The target was the DNA base-flipping protein from Escherichia coli.

Target sequence: MLVSCAMRLHSGVFPDYAEKLPQEEKMEKEDSFPQRVWQIVAAIPEGYVTTYGDVAKLAGSPRAARQVGGVLKRLPEGSTLPWHRVVNRHGTISLTGPDLQRQRQALLAEGVMVSGSGQIDLQRYRWNY

Starting binder sequence: MSEEERERRRREYRRIIIAMFKLLSRYLTIEEFFELAALIRKIRTPEYALKLKLFLERKLREAKKSGDKEAFIRKMKEEIEKLEKEEKAQ

Modelled complex:
């Protein structure tokens, strides 16, 4: 967690506009939790998966796994963010029915083996960050 | 290359990509960010990711001064395509 955790911090260095406060020069402003989730999920490589808990931890809020799910659920349909690469802590797709099959097919197309019930071998496919 | 070296390179690549995505997400709309992020993921090595990050930083400064976000997005797409081709030629 040493250098790699610290390197995630580029996240606040550059100035940005926060329309509310005229203060400052806040040389940087903290990203919102959804922005941090987007940034991390966008970085998951093809052929790998991670968990809601991993995303929450990388986003700086290690106990917010359920909230990661909420952020991803609110993405517009057809989003190019690879949300399909996020699964639960057991390596299972959390969706059911047609939604499970859609996520499963997306992962199969990337070479990630997924059982009919949505199970993935995390030891084999987990993003090793 | 050793497994330790491969792991170090993956961590370096991830760090560079996330840094770029942080800059982009603060400047672009969510739809613009998603589109550009998908293109950036075509760059596979930390060396080329760093080249792109340095280009991004320059063009972002220019775009903030000029106010021309469309030119920024266009230049980023062109550079990504160029770097992807150079990287694949390795």
């Amino acid at each position: 967690m040493l250098v790699s955790c610290a390197m995630r911090l580029h996240s606040g260095v550059f100035p940005d506009y926060a329309e509310k406060l005229p203060q400052e020069e806040k040389m940087e402003k903290e990203d919102s939790f959804p922005q941090r989730v987007w940034q991390i999920v966008a970085a998951i490589p093809e052929g790998y998966v991670t968990t809601y808990g991993d995303v929450a931890k990388l986003a700086g809020s290690p106990r917010a796994a359920r909230q990661v799910g909420g952020v991803l659920k609110r993405l517009p349909e057809g989003s190019t963010l690879p949300w399909h690469r996020v699964v639960n802590r057991h390596g299972t797709i959390s969706l059911t029915g047609p939604d499970l099959q859609r996520q499963r097919q997306a992962l199969l197309a990337e070479g990630v083996m997924v059982s009919g019930s949505g199970q993935i071998d995390l030891q084999r496919y987990r993003w090793n960050y | 290359m050793s497994e330790e070296e491969r792991e170090r390179r993956r961590r370096e690549y991830r760090r560079i990509i996330i840094a770029m995505f942080k800059l982009l997400s603060r400047y672009l709309t969510i739809e613009e960010f998603f589109e550009l992020a998908a293109l950036i993921r075509k760059i596979r090595t930390p060396e080329y990711a760093l080249k792109l990050k340095l280009f991004l930083e320059r063009k972002l400064r220019e775009a903030k001064k000029s106010g021309d976000k469309e030119a920024f997005i266009r230049k980023m797409k062109e550079e990504i395509e160029k770097l992807e081709k150079e990287e694949k030629a390795q």

All structures and binding changes described here were computational predictions, not measurements.

With the starting design as the baseline, E57W left predicted affinity about where it was. The mutation lay in the binder's third helix, and neither version could be placed reliably on the target, so there were no contacts to interpret. The starting design remained the parent sequence.

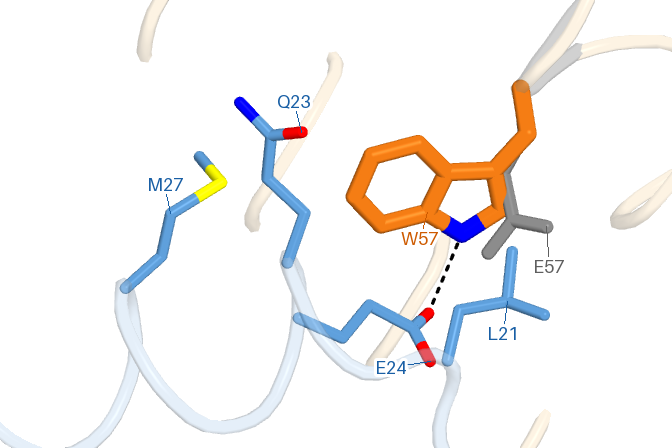
E57W near target Leu21, Gln23, Glu24 and Met27, with the old binder laid onto the new pose, the old side chain gray, the new one orange and target residues blue. Throughout, dashed lines are the polar contacts of just the one model drawn; the description keeps to bonds found in a majority of the models.

The F34D mutant was predicted to bind far more tightly than the parent sequence. The binder now had a defined pose, in which Asp34 on helix 2 hydrogen-bonded to target Ser79 and Thr80 and to the backbone of Thr80 and Leu81. A carboxylate can accept hydrogen bonds from hydroxyls and backbone amides, which probably suited this loop much better than a phenyl ring. F34D was carried forward.

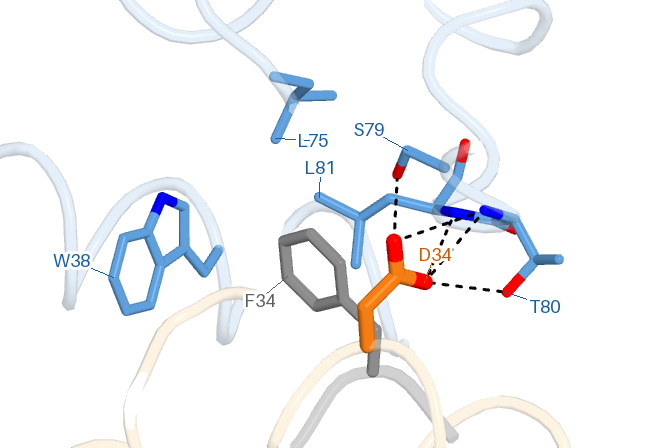
F34D with target Trp38, Leu75, Ser79, Thr80 and Leu81.

After F21S, computed affinity was reduced. Phe21 on binder helix 1 had rested against Gln39, Ala42 and Ala43 of a target helix, whereas serine reached only Gln39. Binder Arg41 also lost its hydrogen bond to the target's Ala42 backbone. Uncovering the two alanines plausibly cost more than a few new contacts elsewhere returned, and Phe21 stayed.

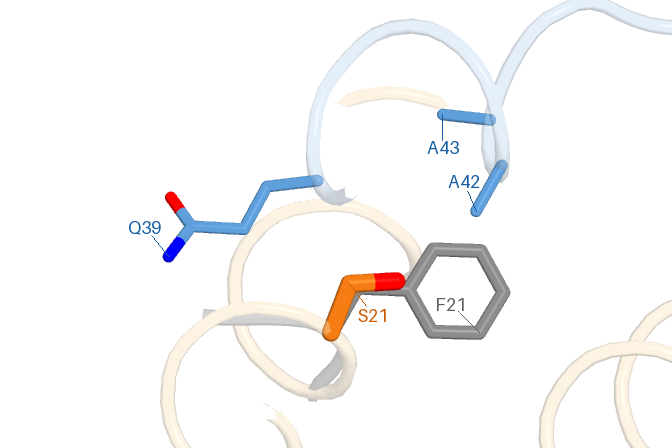
F21S with target Gln39, Ala42 and Ala43.

The I18W and F21W double mutant was expected to bind more weakly than the parent sequence. On helix 1, Ile18 had touched only target Ala43, while Trp18 also reached Leu21, Pro22, Ile40 and Trp127. Binder Trp21 kept the phenylalanine's partners and bonded to the target's Ala42 backbone, but the pose shifted and binder Arg41 lost its own bond there. The two indoles may have been too bulky together, and neither was kept.

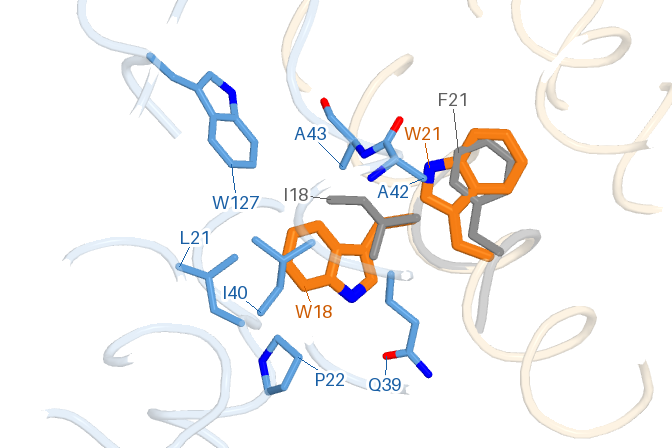
I18W and F21W with target Leu21, Pro22, Gln39, Ile40, Ala42, Ala43 and Trp127, the old binder laid onto the new pose.

The R14F and I30F mutant was a keeper, with far better predicted binding. On helix 1, Arg14 had lain against target Trp127, and Phe14 engaged both Trp127 and Tyr129. On helix 2, Phe30 retained the isoleucine's contacts with target Trp38, Leu75 and Pro76 and added Ser79 and Leu81. The binder moved, and its Arg44 formed a salt bridge with target Glu46. Both rings seemed well matched to these largely hydrophobic patches, though their shares of the gain could not be separated.

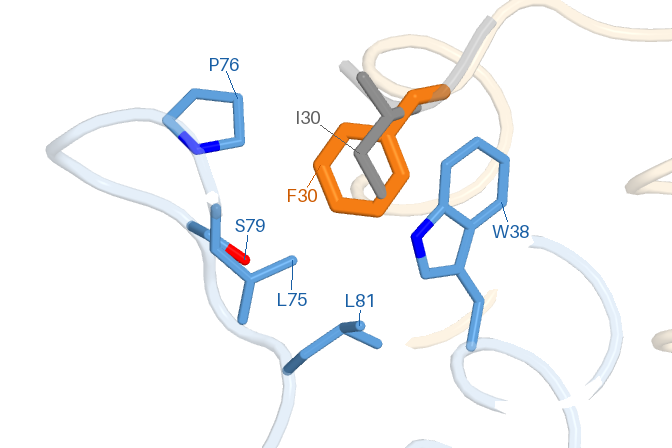
I30F with target Trp38, Leu75, Pro76, Ser79 and Leu81.

Against this new parent sequence, S25T with R44K raised predicted affinity. Thr25 on helix 1 made the same hydrogen bonds as serine, one to target Gln39 and one from its backbone to target Gln35. Lys44, in a binder loop, gave up the salt bridge and only grazed target Glu46. These contacts did not explain the improvement, but both mutations were carried forward.

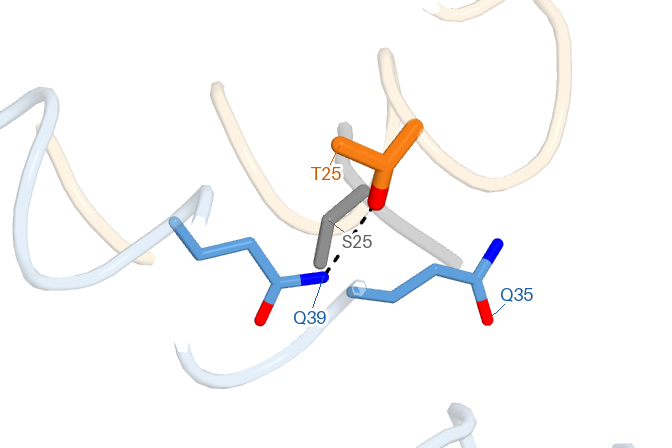
S25T with target Gln35 and Gln39.

The F30W and A37W mutant was predicted to bind far less tightly than the parent sequence. Its position on the target was no longer well defined. On helix 2, Phe30 had fitted against target Trp38, Leu75, Pro76 and Leu81, and Ala37 had just brushed target Ala42. There was probably too little room for one or both tryptophans, and the pair was dropped.

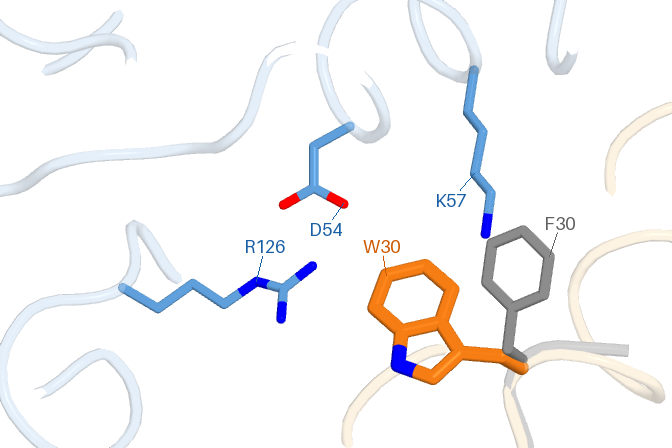
F30W with target Asp54, Lys57 and Arg126, the old binder laid onto the new pose.

Modelled affinity after E12R and D34E was essentially unchanged. Position 12 on helix 1 made no lasting target contact with either side chain. Binder Glu34 still bonded to target Ser79 and the loop backbone, though no longer to the Thr80 side chain, suggesting that the loop could accommodate a longer carboxylate. The parent sequence was retained.

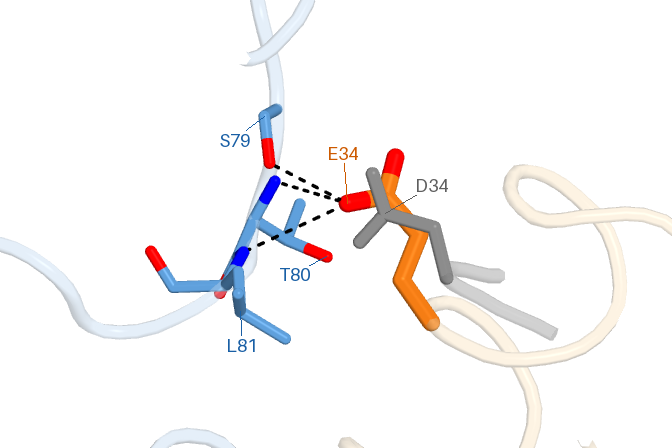
D34E with target Ser79, Thr80 and Leu81.

Combining R10Y with R41W was expected to weaken binding. Binder Arg10 had skimmed target Tyr48, Asn128 and Tyr129, whereas Tyr10 lay against Leu9, His10 and Ser11. On helix 2, Trp41 kept the arginine's bond to the target's Ala42 backbone but traded those to Thr80 for packing against Met7, Leu9 and Ala43. The pose shifted, and binder Phe14 lost target Ala43 and Tyr129. The new contacts near the target's N-terminus apparently did not repay those losses, and neither mutation was kept.

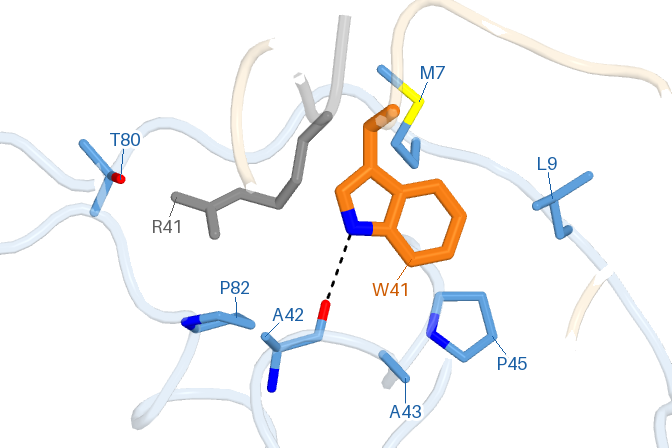
R41W with target Met7, Leu9, Ala42, Ala43 and Thr80.

The R11M mutant brought neither gain nor loss in predicted binding. Methionine on helix 1 leaned on target Tyr129 as arginine had, so this contact probably depended more on the aliphatic chain than on the charge. Arg11 stayed in the binder.

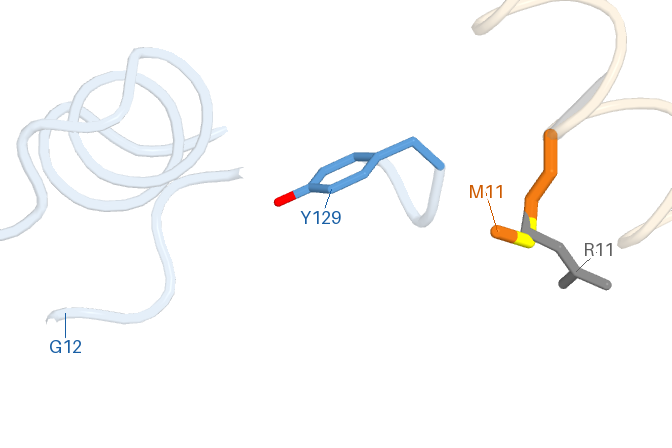
R11M with target Gly12 and Tyr129.

Relative to the parent sequence, I17A slightly raised computed affinity. Shortening this helix 1 residue nearly removed its contact with target Ala43, while binder Arg10 gained a hydrogen bond to target Tyr48 and packing against Tyr48 and Trp127. The smaller side chain may have let the helix settle a little differently, although other packing was lost. I17A joined the parent sequence.

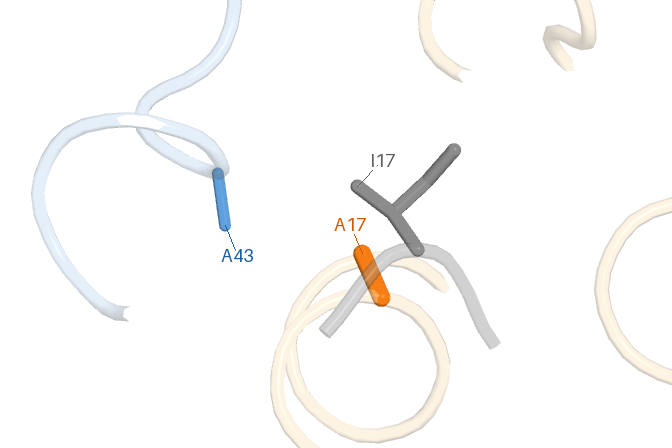
I17A with target Ala43.

The F30V and R41Q mutant was predicted to bind less tightly. Binder Val30 held on to target Trp38 and Pro76 but lost Leu75 and Leu81. Binder Gln41 kept the bond to the target's Ala42 backbone and touched Pro82, but no longer bonded to Thr80. Either loss could have mattered, and both mutations were discarded.

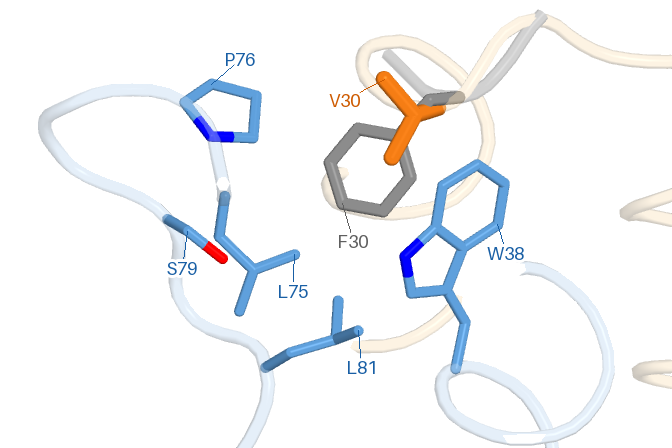
F30V with target Trp38, Leu75, Pro76, Ser79 and Leu81.

After F14W, predicted affinity was about the same. The binder's tryptophan covered target Ala43, Leu58, Trp127 and Tyr129, just as phenylalanine had. This site appeared to accept a larger aromatic ring without rewarding it, and Phe14 stayed.

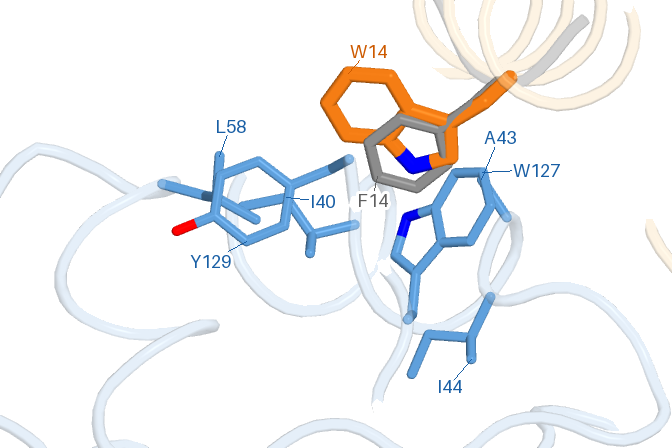
F14W with target Ala43, Leu58, Trp127 and Tyr129.

The I18L mutant was expected to bind about as tightly as the parent sequence. Leucine preserved the contact with target Ile40 and added Gln39, while binder Arg10 and Arg11 lost their packing against target Trp127. The two similarly sized aliphatic residues seemed interchangeable here, and the mutation was not taken up.

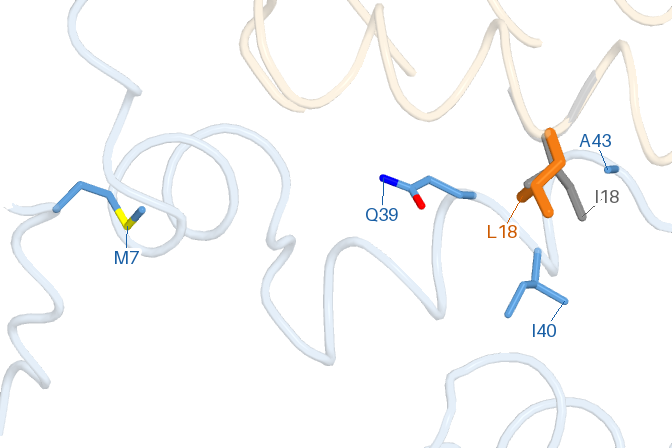
I18L with target Met7, Gln39, Ile40 and Ala43.

The single F30V mutant was one to drop, with weaker predicted binding. Valine touched only target Trp38, giving up Leu75, Pro76 and Leu81. This mutation was therefore harmful even without R41Q, most likely because valine was too short to span the hydrophobic patch that phenylalanine covered.

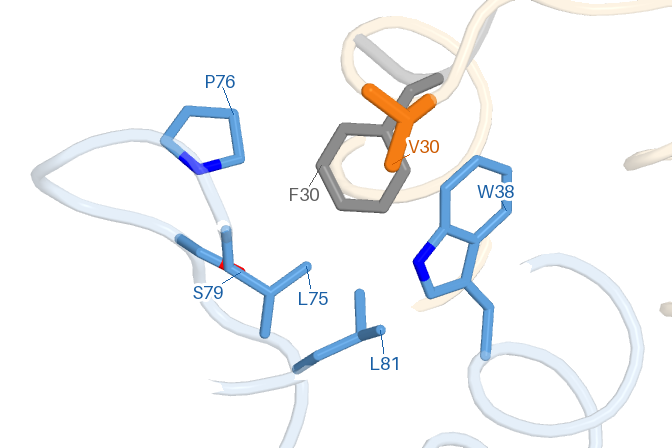
F30V with target Trp38, Leu75, Pro76, Ser79 and Leu81.

With the parent sequence as the baseline, K22I kept modelled affinity roughly level. Both lysine and isoleucine at this helix 1 position rested against target Gln39, suggesting that the positive charge contributed little. The binder kept Lys22.

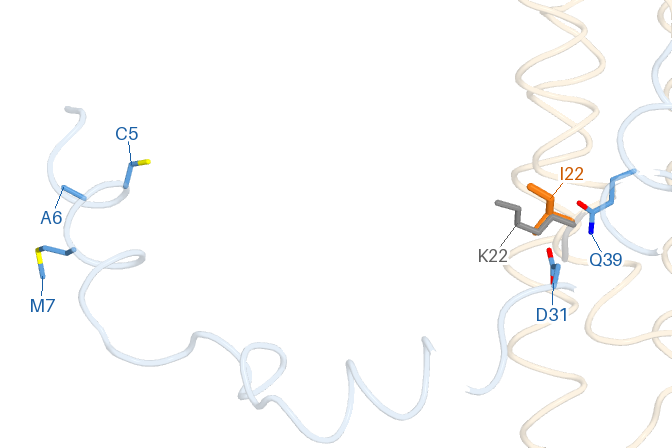
K22I with target Cys5, Ala6, Met7, Asp31 and Gln39.

The R26L and R41Y mutant was predicted to bind about as well as the parent sequence. Leu26 on helix 1 still touched target Asp31 but could not make the arginine's salt bridge. Binder Tyr41 exchanged hydrogen bonds to target Ala42 and Thr80 for packing against Ala42 and Pro82. New packing may have offset the polar losses, so neither arginine looked indispensable, though both were retained.

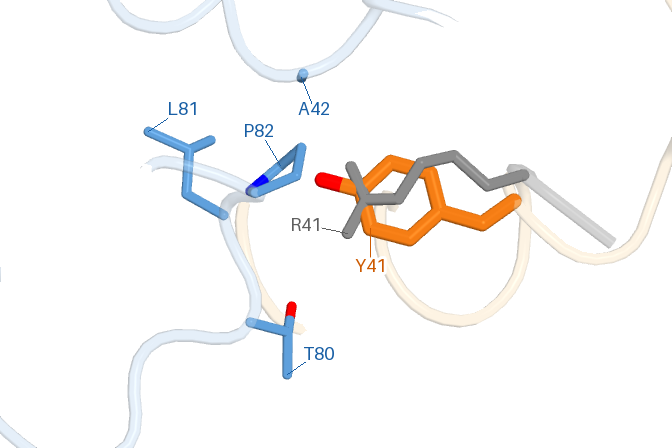
R41Y with target Ala42, Thr80, Leu81 and Pro82.

Computed affinity after F21N and R26M was little changed. Binder Asn21 lost target Ala42 and Ala43 but stayed against Gln39 and hydrogen-bonded to its backbone. Binder Met26 gave up the salt bridge and lay along target Lys29, Glu30 and Asp31. The new hydrogen bond, which serine at position 21 had not made, or the methionine's wider packing may have compensated for the missing ring. Neither mutation was carried forward.

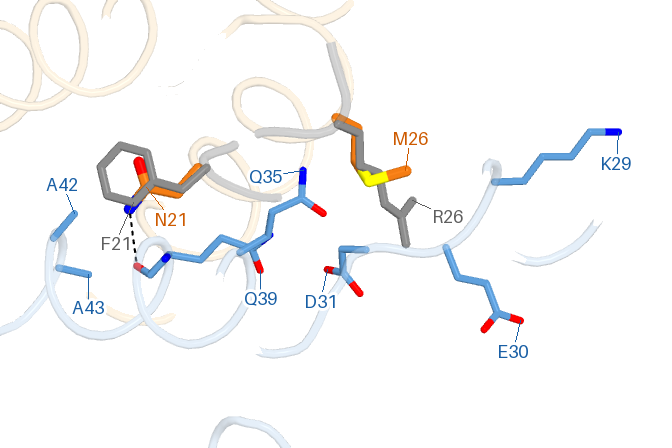
R26M and F21N with target Lys29, Glu30, Asp31, Gln39, Ala42 and Ala43.

The best design overall carried R14F, I17A, S25T, I30F, F34D and R44K. It had a confidently modelled interface and was predicted to bind far better than the starting design.

Final binder sequence: MSEEERERRRREYFRIAIAMFKLLTRYLTFEEFDELAALIRKIKTPEYALKLKLFLERKLREAKKSGDKEAFIRKMKEEIEKLEKEEKAQ

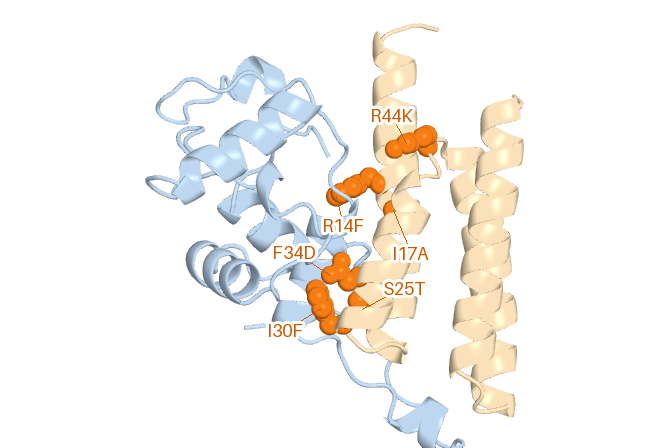
The whole final complex, with the target pale blue, the binder pale orange and side chains that differ from the start as orange spheres.

The predictions favored a binder that met this target with helices 1 and 2. On helix 2, they favored a carboxylate at position 34 for the target's Ser79 to Leu81 loop, and phenylalanine at 30 to span target Trp38, Leu75, Pro76 and Leu81. On helix 1, the preferred designs had an aromatic ring at 14 against target Trp127 and Tyr129, a medium aliphatic residue at 18 against target Ile40 and, by a slight margin, alanine at 17. Phenylalanine at 21 suited target Gln39, Ala42 and Ala43, although asparagine was tolerated alongside R26M. Binder Thr25 and Lys44 were favored as a pair, while positions 11, 22 and 26 accepted nonpolar replacements and 41 accepted tyrosine alongside R26L.

The predictions argued against phenylalanine at binder position 34, valine at 30 and serine at 21. They also disfavored pairs of bulky aromatic substitutions at 18 and 21, 30 and 37, or 10 and 41, each of which shifted the pose or left it undefined.